The binder covers a mixed surface on a Spiroplasma SUF system NifU family Fe-S cluster assembly protein. Strands and loops form one side of the site and helices form the other, with hydrophobic side chains lying among polar and charged ones. The starting design, an 82-residue minibinder, meets this surface with its fourth and fifth helices.

Target sequence: MNSLIKDNNYYRQIIVDHYSNPINKGILKTKESLTFHHYSNSCVDDFYFEITFNKNVVANAKFEGIGCAISTASIDIFASLIINKTIAEVLTINENYQNMLAAKKYQENILEDLLAFKNVLKQPNRIRCALIISESINEILLVKQGKK

Starting binder: NSWRRILAIIDRLVARGLNLSFFDDPERRREVAEEIASSPRALEAFRERLRRYRESLDREDREALLEVLSRADAIVTLRGLQ

Modelled complex:
């Protein structure tokens, strides 16, 4: 693969790989873990997303459940990206990810493999699938910060 | 068989309180997913059935139907990202 070219085939393969062979499947359920359950009547998604904390740093992120290729891959990629990040860093990543999916200005460099979901804008019905992880992260962090 | 016959079977089994044992075979699940993926109407009809029956299906049957839908949706979605 040419390291200078991250074209549509490169990003599509990232989605395929994370859907077919997710890295972060398998919830740990420790005392330091917070979990959010996403279920949608309008789509095929039924996920549990879990963040395990060491103080204000993400020590691990895992998920369980069944869903579409976009939701599964975005959850798995996001889980890898936030490991060893502070809560503030996770919020910044999440804001930029939401902006990308809303066709707003965002910082490409901090999204890394989440850039694979830029092409989801071509399938508007799939944008909500890509946002499942973003909602789950916001809910978990609100609980962690004592805001819920 | 056509996806409409599969839906009719599912509807009948649920109405009788019977399990969806024909989804026990992974190869059968793969075949059904491919059939659903070829038709937008099929995909929507199966989604609507999952929504309608979710609370009346046991966990095994619900997860089997979810897996079929996930695979069918993935076929359509990944084709569109080419």
């Amino acid at each position: 693969m040419n390291s200078l070219i991250k074209d549509n085939n490169y990003y599509r393969q990232i989605i395929v790989d994370h859907y077919s062979n997710p890295i972060n499947k398998g919830i740990l359920k420790t005392k330091e873990s917070l979990t959010f359950h996403h279920y949608s009547n309008s789509c095929v998604d039924d996920f549990y997303f879990e963040i395990t904390f060491n103080k204000n740093v993400v020590a691990n992120a895992k998920f369980e459940g069944i869903g579409c290729a976009i939701s599964t891959a975005s959850i798995d990629i996001f889980a890898s990206l936030i490991i060893n990040k502070t809560i503030a860093e996770v919020l910044t990543i999440n804001e930029n990810y939401q902006n990308m999916l809303a066709a707003k200005k965002y910082q490409e460099n901090i999204l890394e493999d989440l850039l694979a979901f830029k092409n989801v804008l071509k399938q508007p019905n799939r944008i909500r699938c890509a946002l499942i992880i973003s909602e789950s992260i916001n809910e978990i962090l609100l609980v962690k910060q004592g805001k819920k | 068989n056509s996806w409409r016959r599969i839906l009719a079977i599912i509807d009948r089994l649920v109405a009788r309180g019977l399990n969806l044992s024909f989804f026990d075979d992974p190869e059968r699940r793969r075949e059904v997913a491919e059939e659903i993926a070829s038709s937008p109407r099929a995909l929507e009809a199966f989604r609507e059935r999952l929504r309608r029956y979710r609370e009346s299906l046991d966990r095994e049957d619900r997860e089997a139907l979810l897996e079929v839908l996930s695979r069918a949706d993935a076929i359509v979605t990944l084709r569109g990202l080419q």

Every structure and outcome here is predicted, and none is measured. Each variant is compared with the current lead, the best design so far, and all swaps are in the binder.

Q: Binder T77 rests against target I70 and hydrogen-bonds to target R126, while G80 grazes target Q123. What happens with T77V and G80R?

A: Predicted affinity is far lower, and the binder cannot be placed reliably. Valine lacks threonine's hydroxyl, and the new arginine brings positive charge toward an arginine-rich surface. Either could be responsible.

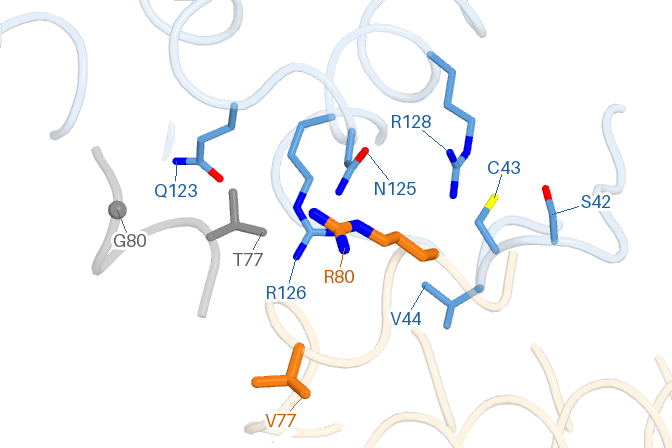
T77V and G80R are overlaid on the earlier pose near target Q123, N125, R126 and R128, with old side chains gray, new ones orange and target residues blue. The close-ups each come from a single predicted structure, whose polar contacts are dashed; a bond that most other predictions lack is treated as absent in the text.

Q: Binder R51 leans on target N41, and D73 forms a salt bridge with target R126. How do R51T and D73L fare?

A: The pair is computed to be strongly unfavorable, with no dependable bound structure. Leucine cannot balance the charge of target R126, and threonine may be too short to reach target N41.

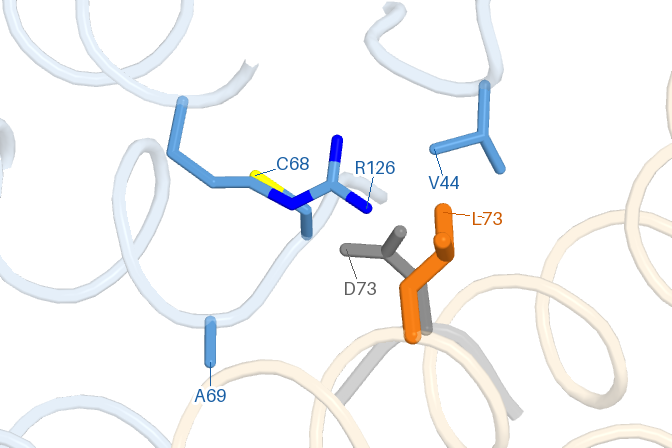
D73L is shown with target V44, C68, A69 and R126.

Q: Binder R54 lies against target Y39, hydrogen-bonds to it and pairs with target D46. Binder L81 contacts target R12. What do R54E and L81T do?

A: They are predicted to be harmful. E54 keeps its hold on target Y39 but loses the salt bridge, although binder R62 now pairs with target D46. T81 only brushes target R12 and Q123, so the smaller side chain may cover too little surface.

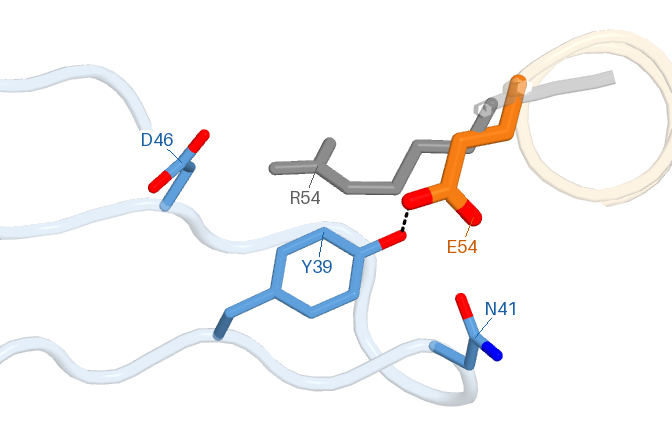
R54E appears beside target Y39, N41 and D46.

Q: Binder G80 and Q82 make only glancing contact, with target Q123 and R12 respectively. What comes of G80E and Q82H?

A: Predicted affinity is lower. H82 settles against target R12, while E80 still just skims target Q123. Elsewhere, binder L81 trades target R12 for Q123, and binder S70 loses a backbone hydrogen bond to target Y19. These shifts may outweigh the histidine's contact.

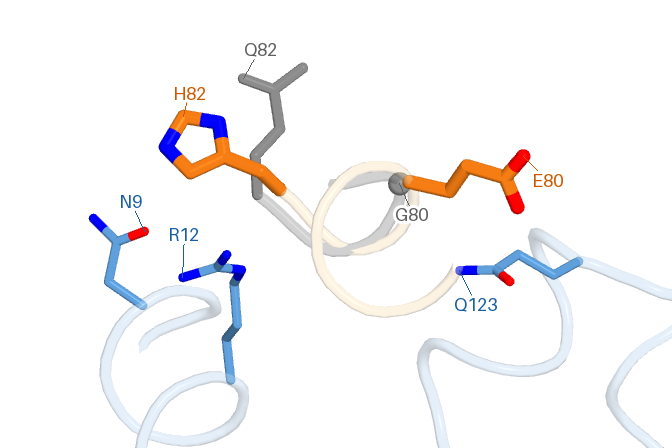
Q82H and G80E are drawn with target N9, R12 and Q123.

Q: Take R54S, at the binder's link to target Y39 and D46, with L81E, at its contact with target R12. What follows?

A: The variant is computed to be unfavorable. Neither new residue keeps a lasting contact, and binder E63 and T77 let go of target I66 and I70, despite some gains nearby. Glutamate might seem a natural partner for target R12, but no salt bridge forms.

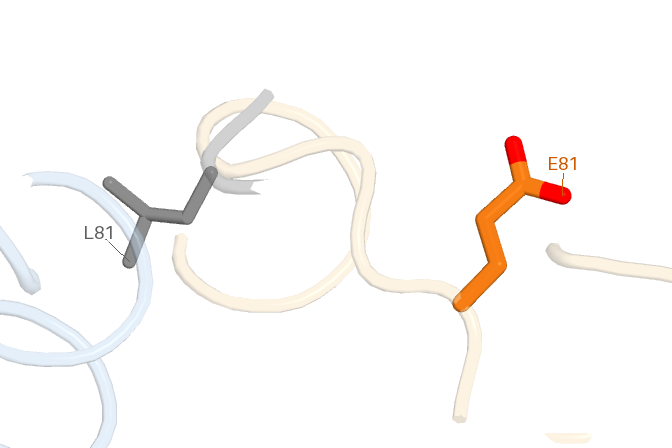
L81E is shown with the old binder overlaid on the new pose and no target residue near enough to draw.

Q: Binder L66 sits against target V44 and I66, and G80 is at the fringe of target Q123. What about L66D and G80D?

A: Predicted affinity drops sharply, and the binder's placement becomes uncertain. A likely reason is that aspartate sheds its water at great cost between hydrophobic side chains, though G80D may contribute.

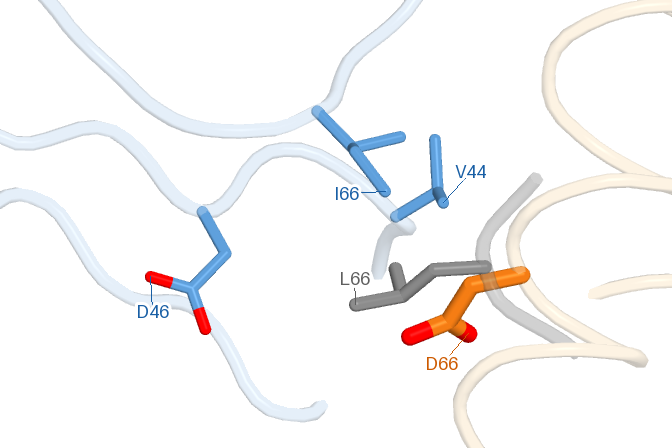
L66D is seen among target V44, D46 and I66.

Q: Binder R54 engages target Y39 and D46, while T77 engages target I70 and R126. How do R54Q and T77D compare?

A: They are predicted to be very harmful, and no trustworthy complex emerges. Aspartate could attract target R126, but it lacks threonine's methyl group and may suit target I70 poorly. Glutamine also gives up arginine's reach and charge.

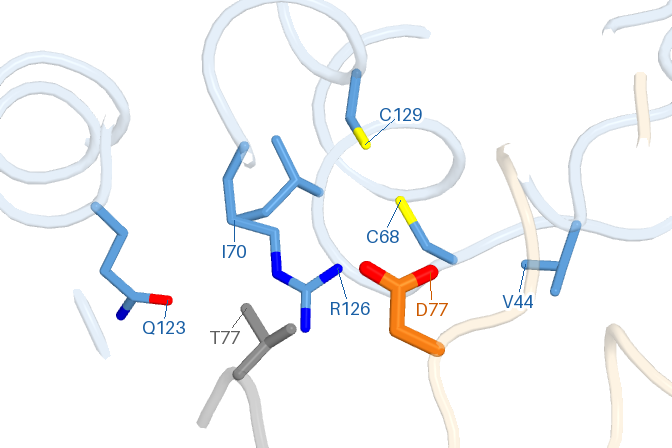
T77D is overlaid on the earlier pose among target C68, I70, Q123 and R126.

Q: Binder R51 touches target N41, and L81 touches target R12. What is the effect of R51E and L81D?

A: Predicted affinity falls, and the bound arrangement is in doubt. With no reliable contacts to inspect, we can only suspect that shorter, acidic side chains replace the original packing poorly.

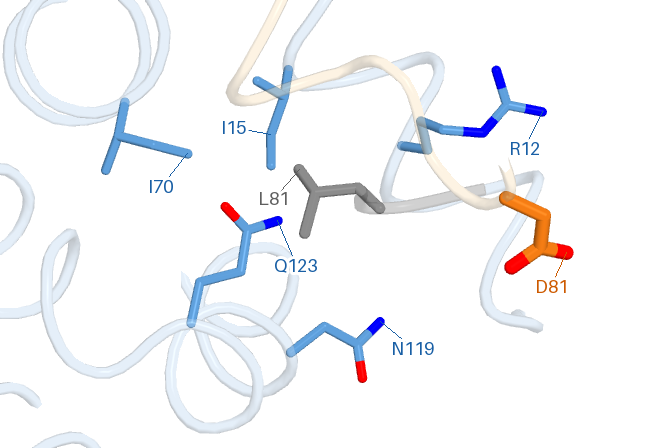
L81D is overlaid on the earlier pose near target R12, I15, I70 and N119.

Q: Neither N1, at the binder's tip, nor L20, in its second helix, has a lasting target contact. What do N1G and L20A do?

A: They are predicted to be helpful, and this variant becomes the current lead. Both positions stay off the target. Binder R54 gives up its salt bridge with target D46, instead hydrogen-bonding to the backbone of target S40 and touching target V44. Binder E55 gains a hydrogen bond to target Y39. The swaps may alter how the helices settle, but the contacts do not reveal how.

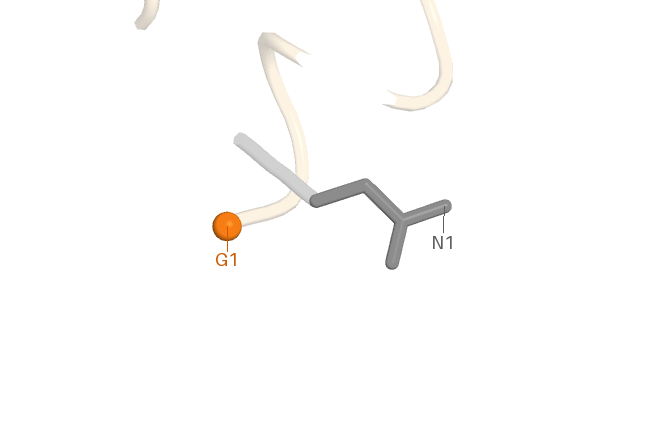
N1G is shown with no target residue close enough to draw.

Q: In this lead, binder R51 still meets target N41, and D73 still pairs with target R126. What happens with R51H and D73N?

A: The result is computed to be highly unfavorable, with no credible placement. Asparagine has nearly the shape of aspartate without its charge, which suggests that charge matters here. The accompanying histidine prevents a firm conclusion.

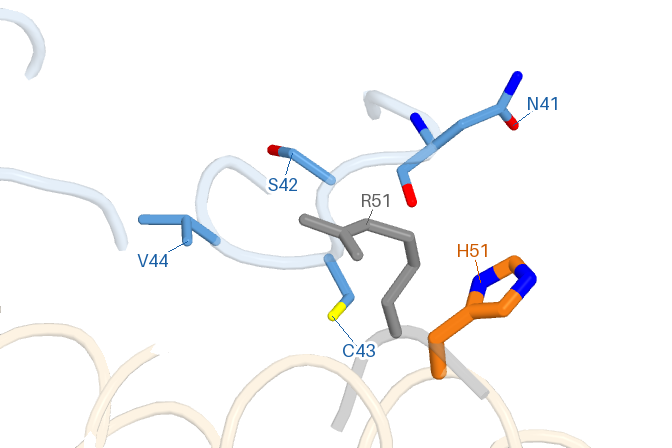
R51H is drawn beside target N41, S42, C43 and V44.

Q: Binder P40 and Y53 are both in the fourth helix, and neither holds on to the target. How do P40E and Y53R fare?

A: Predicted affinity is higher, so both swaps join N1G and L20A in the current lead. E40 forms a salt bridge with target R126, while R53 stays out of contact. Binder R51 extends to target S42 and V44, E67 reaches target I66, and R54 leaves target V44. Another acid beside target R126 plausibly helps, but Y53R may share the credit.

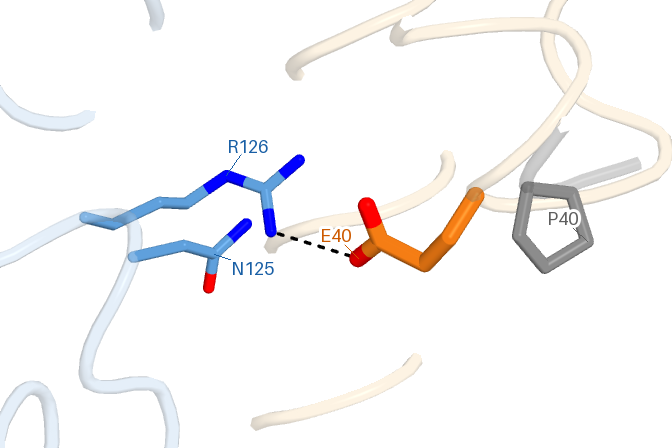
P40E is shown near target N125 and R126, with the old binder overlaid on the new pose.

Q: Binder L43 skims target R126. Binder L78 rests against target R12 and V16, with a backbone hydrogen bond to the former. What follows from L43K and L78A?

A: Predicted affinity is much lower. K43 puts positive charge near target R126, and binder E40 loses its salt bridge. A78 keeps the backbone bond but loses leucine's packing, and binder T77 parts from target I70. Repulsion and lost hydrophobic contact probably both count.

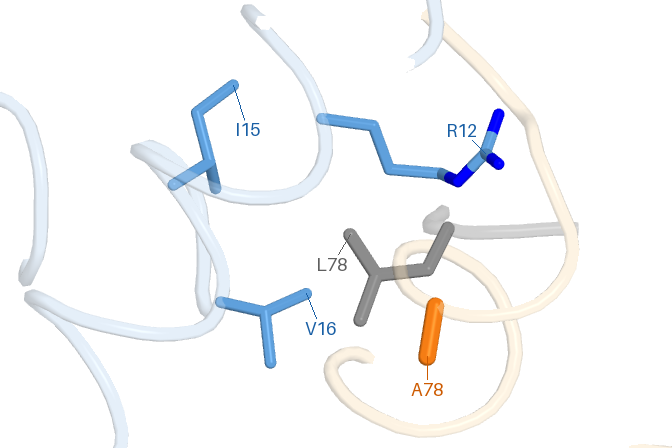
L78A appears with target R12, I15 and V16.

Q: Binder R54 now lies along target Y39 and bonds to the backbone of target S40. Binder D73 touches target C68, bonds to the backbone of target A69 and pairs with target R126. What do R54A and D73L do?

A: They are predicted to be severely harmful, leaving no reliable complex. Alanine removes most of the long side chain, while leucine offers neither a charge nor a hydrogen-bond acceptor to a site that appears to use both.

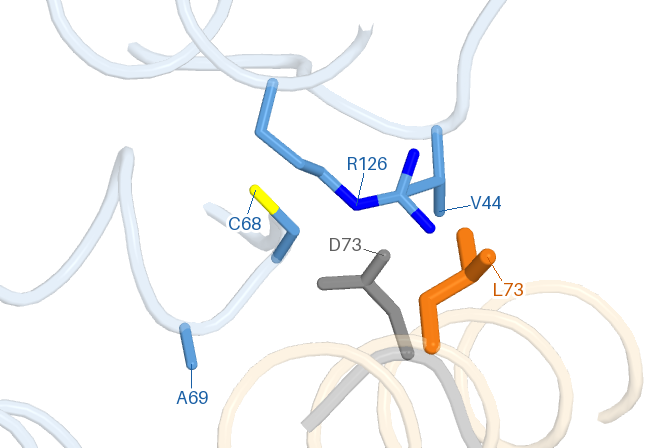
D73L is pictured with target V44, C68, A69 and R126.

Q: Binder E67 contacts target I66. Binder T77 nestles against target I70 and R126, hydrogen-bonds to the latter, and has a backbone hydrogen bond with target Q123. What about E67A and T77N?

A: This pair is computed to be very unfavorable. A67 hardly reaches target I66. N77 keeps its contacts with target I70 and R126 but loses the bond to target Q123, and binder L78 and L81 lose their packing against target R12. The fifth helix may sit less snugly even with a polar group kept at binder position 77.

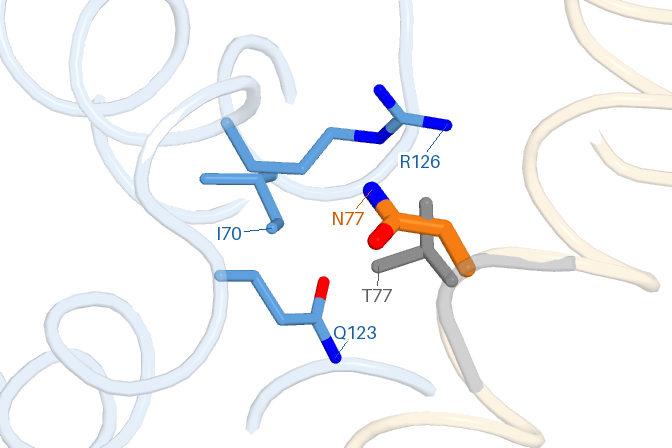
T77N is shown among target I70, Q123 and R126.

Q: Binder E44 just brushes target N125, and R54 holds target Y39 and S40. What comes of E44W and R54L?

A: Predicted affinity falls steeply. W44 finds no stable partner, and L54 only grazes target V44. Binder R51 and E55 also lose their hydrogen bonds to the backbone of target N41 and to target Y39. Hydrophobic bulk seems a poor substitute for this polar network.

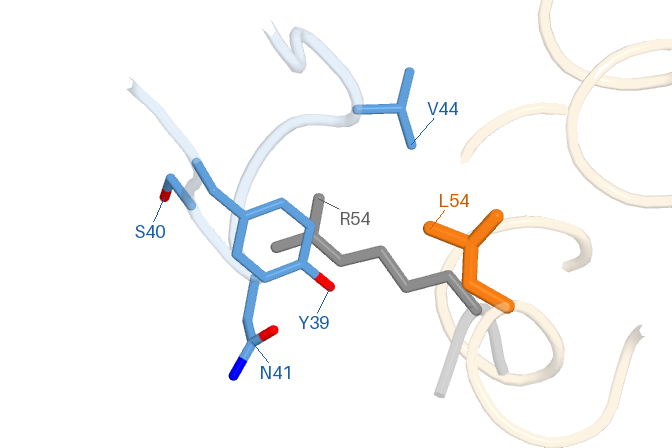
R54L is drawn with target Y39, S40, N41 and V44.

Q: Binder E40 pairs with target R126, and T77 hydrogen-bonds to that arginine while also meeting target I70 and Q123. How do E40P and T77V fare?

A: The swaps are predicted to be harmful. P40 has no lasting contact, and V77 preserves threonine's packing and backbone bond but loses the hydrogen bond to target R126. Both remove a polar link to the same arginine, the likely cause, though their shares cannot be separated.

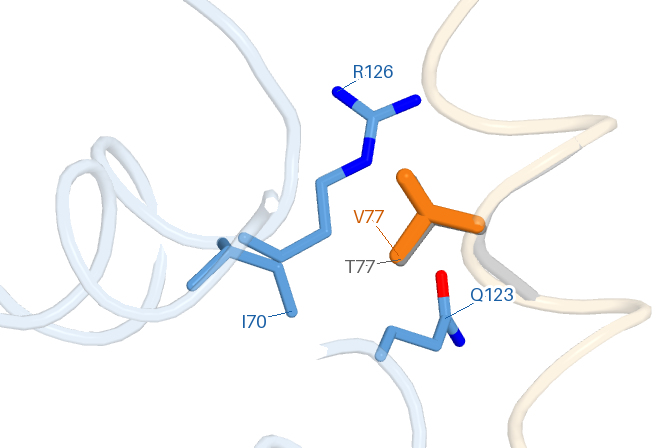
T77V is seen beside target I70, Q123 and R126.

Q: Binder R54 meets target Y39 and S40, and L66 meets target V44 and I66. What happens with the aromatic swaps R54Y and L66F?

A: They are computed to be strongly unfavorable. F66 keeps leucine's partners, and Y54 touches target Y39 but makes no bond to target S40. Binder R51 loses its bond to target N41 and its contact with target V44, and binder E55 loses its bond to target Y39. The rigid rings may crowd their neighbors out of place.

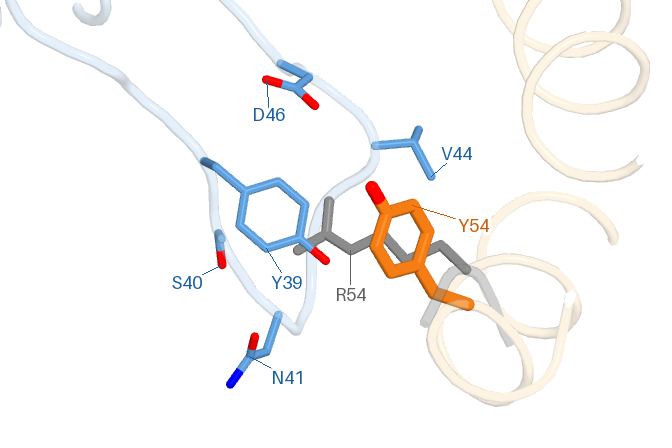
R54Y appears with target Y39, S40, N41, V44 and D46.

Q: Binder R54 spans target Y39 and S40, while R79 lightly touches target R12. What do R54I and R79Q do?

A: Predicted affinity is far lower. Neither new residue stays in contact with the target. Since R79 was marginal, the likelier cause is that short, branched isoleucine can match neither arginine's reach nor its hydrogen bonding, though no variant changes R54 alone.

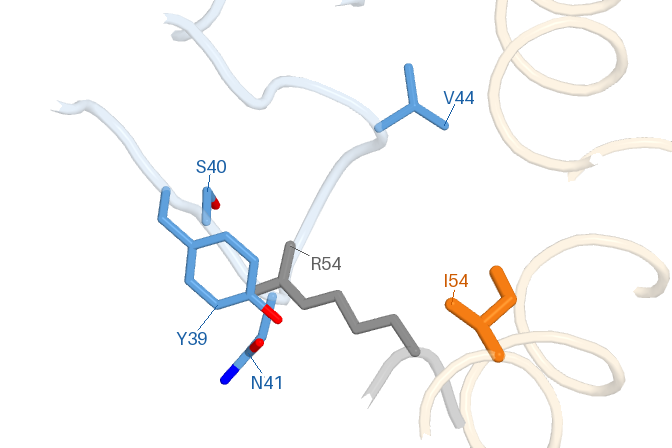
R54I is shown near target Y39, S40, N41 and V44.

The best design overall carries N1G, L20A, P40E and Y53R. Its interface is confidently modelled, and its predicted affinity is far higher than that of the start.

Final binder: GSWRRILAIIDRLVARGLNASFFDDPERRREVAEEIASSERALEAFRERLRRRRESLDREDREALLEVLSRADAIVTLRGLQ

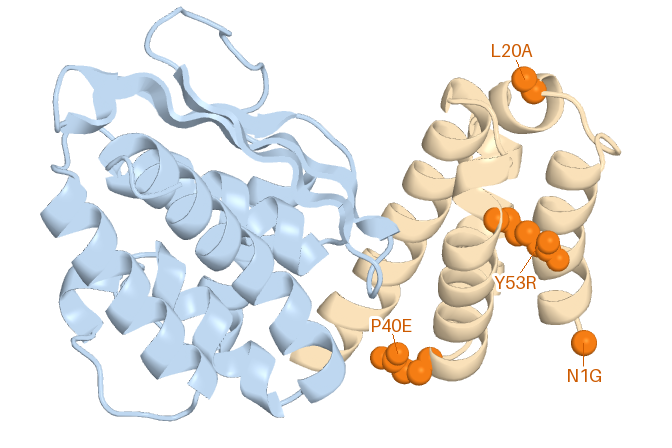
The whole final complex has the target in pale blue, the binder in pale orange and the side chains that differ from the start as orange spheres.

What, then, does this target want? Because the swaps come in pairs, each preference is an inference. Around target R126, the predictions favor acids at binder positions 40 and 73, and a threonine at 77 that can hydrogen-bond while resting against target I70. Along target Y39, S40 and N41, they favor long arginines at binder positions 51 and 54, supported by E55. A salt bridge to target D46 appears dispensable.

The predictions also favor leucines at binder position 66, against target V44 and I66, and at 78 and 81, against the target helix bearing R12 and V16. Binder S70 and A74 meet target Y19 in the final model, though neither is varied.

The predictions argue against adding positive charge near target R126, neutralizing binder D73, shrinking those leucines or making them acidic, and replacing binder R54 with a shorter or aromatic side chain.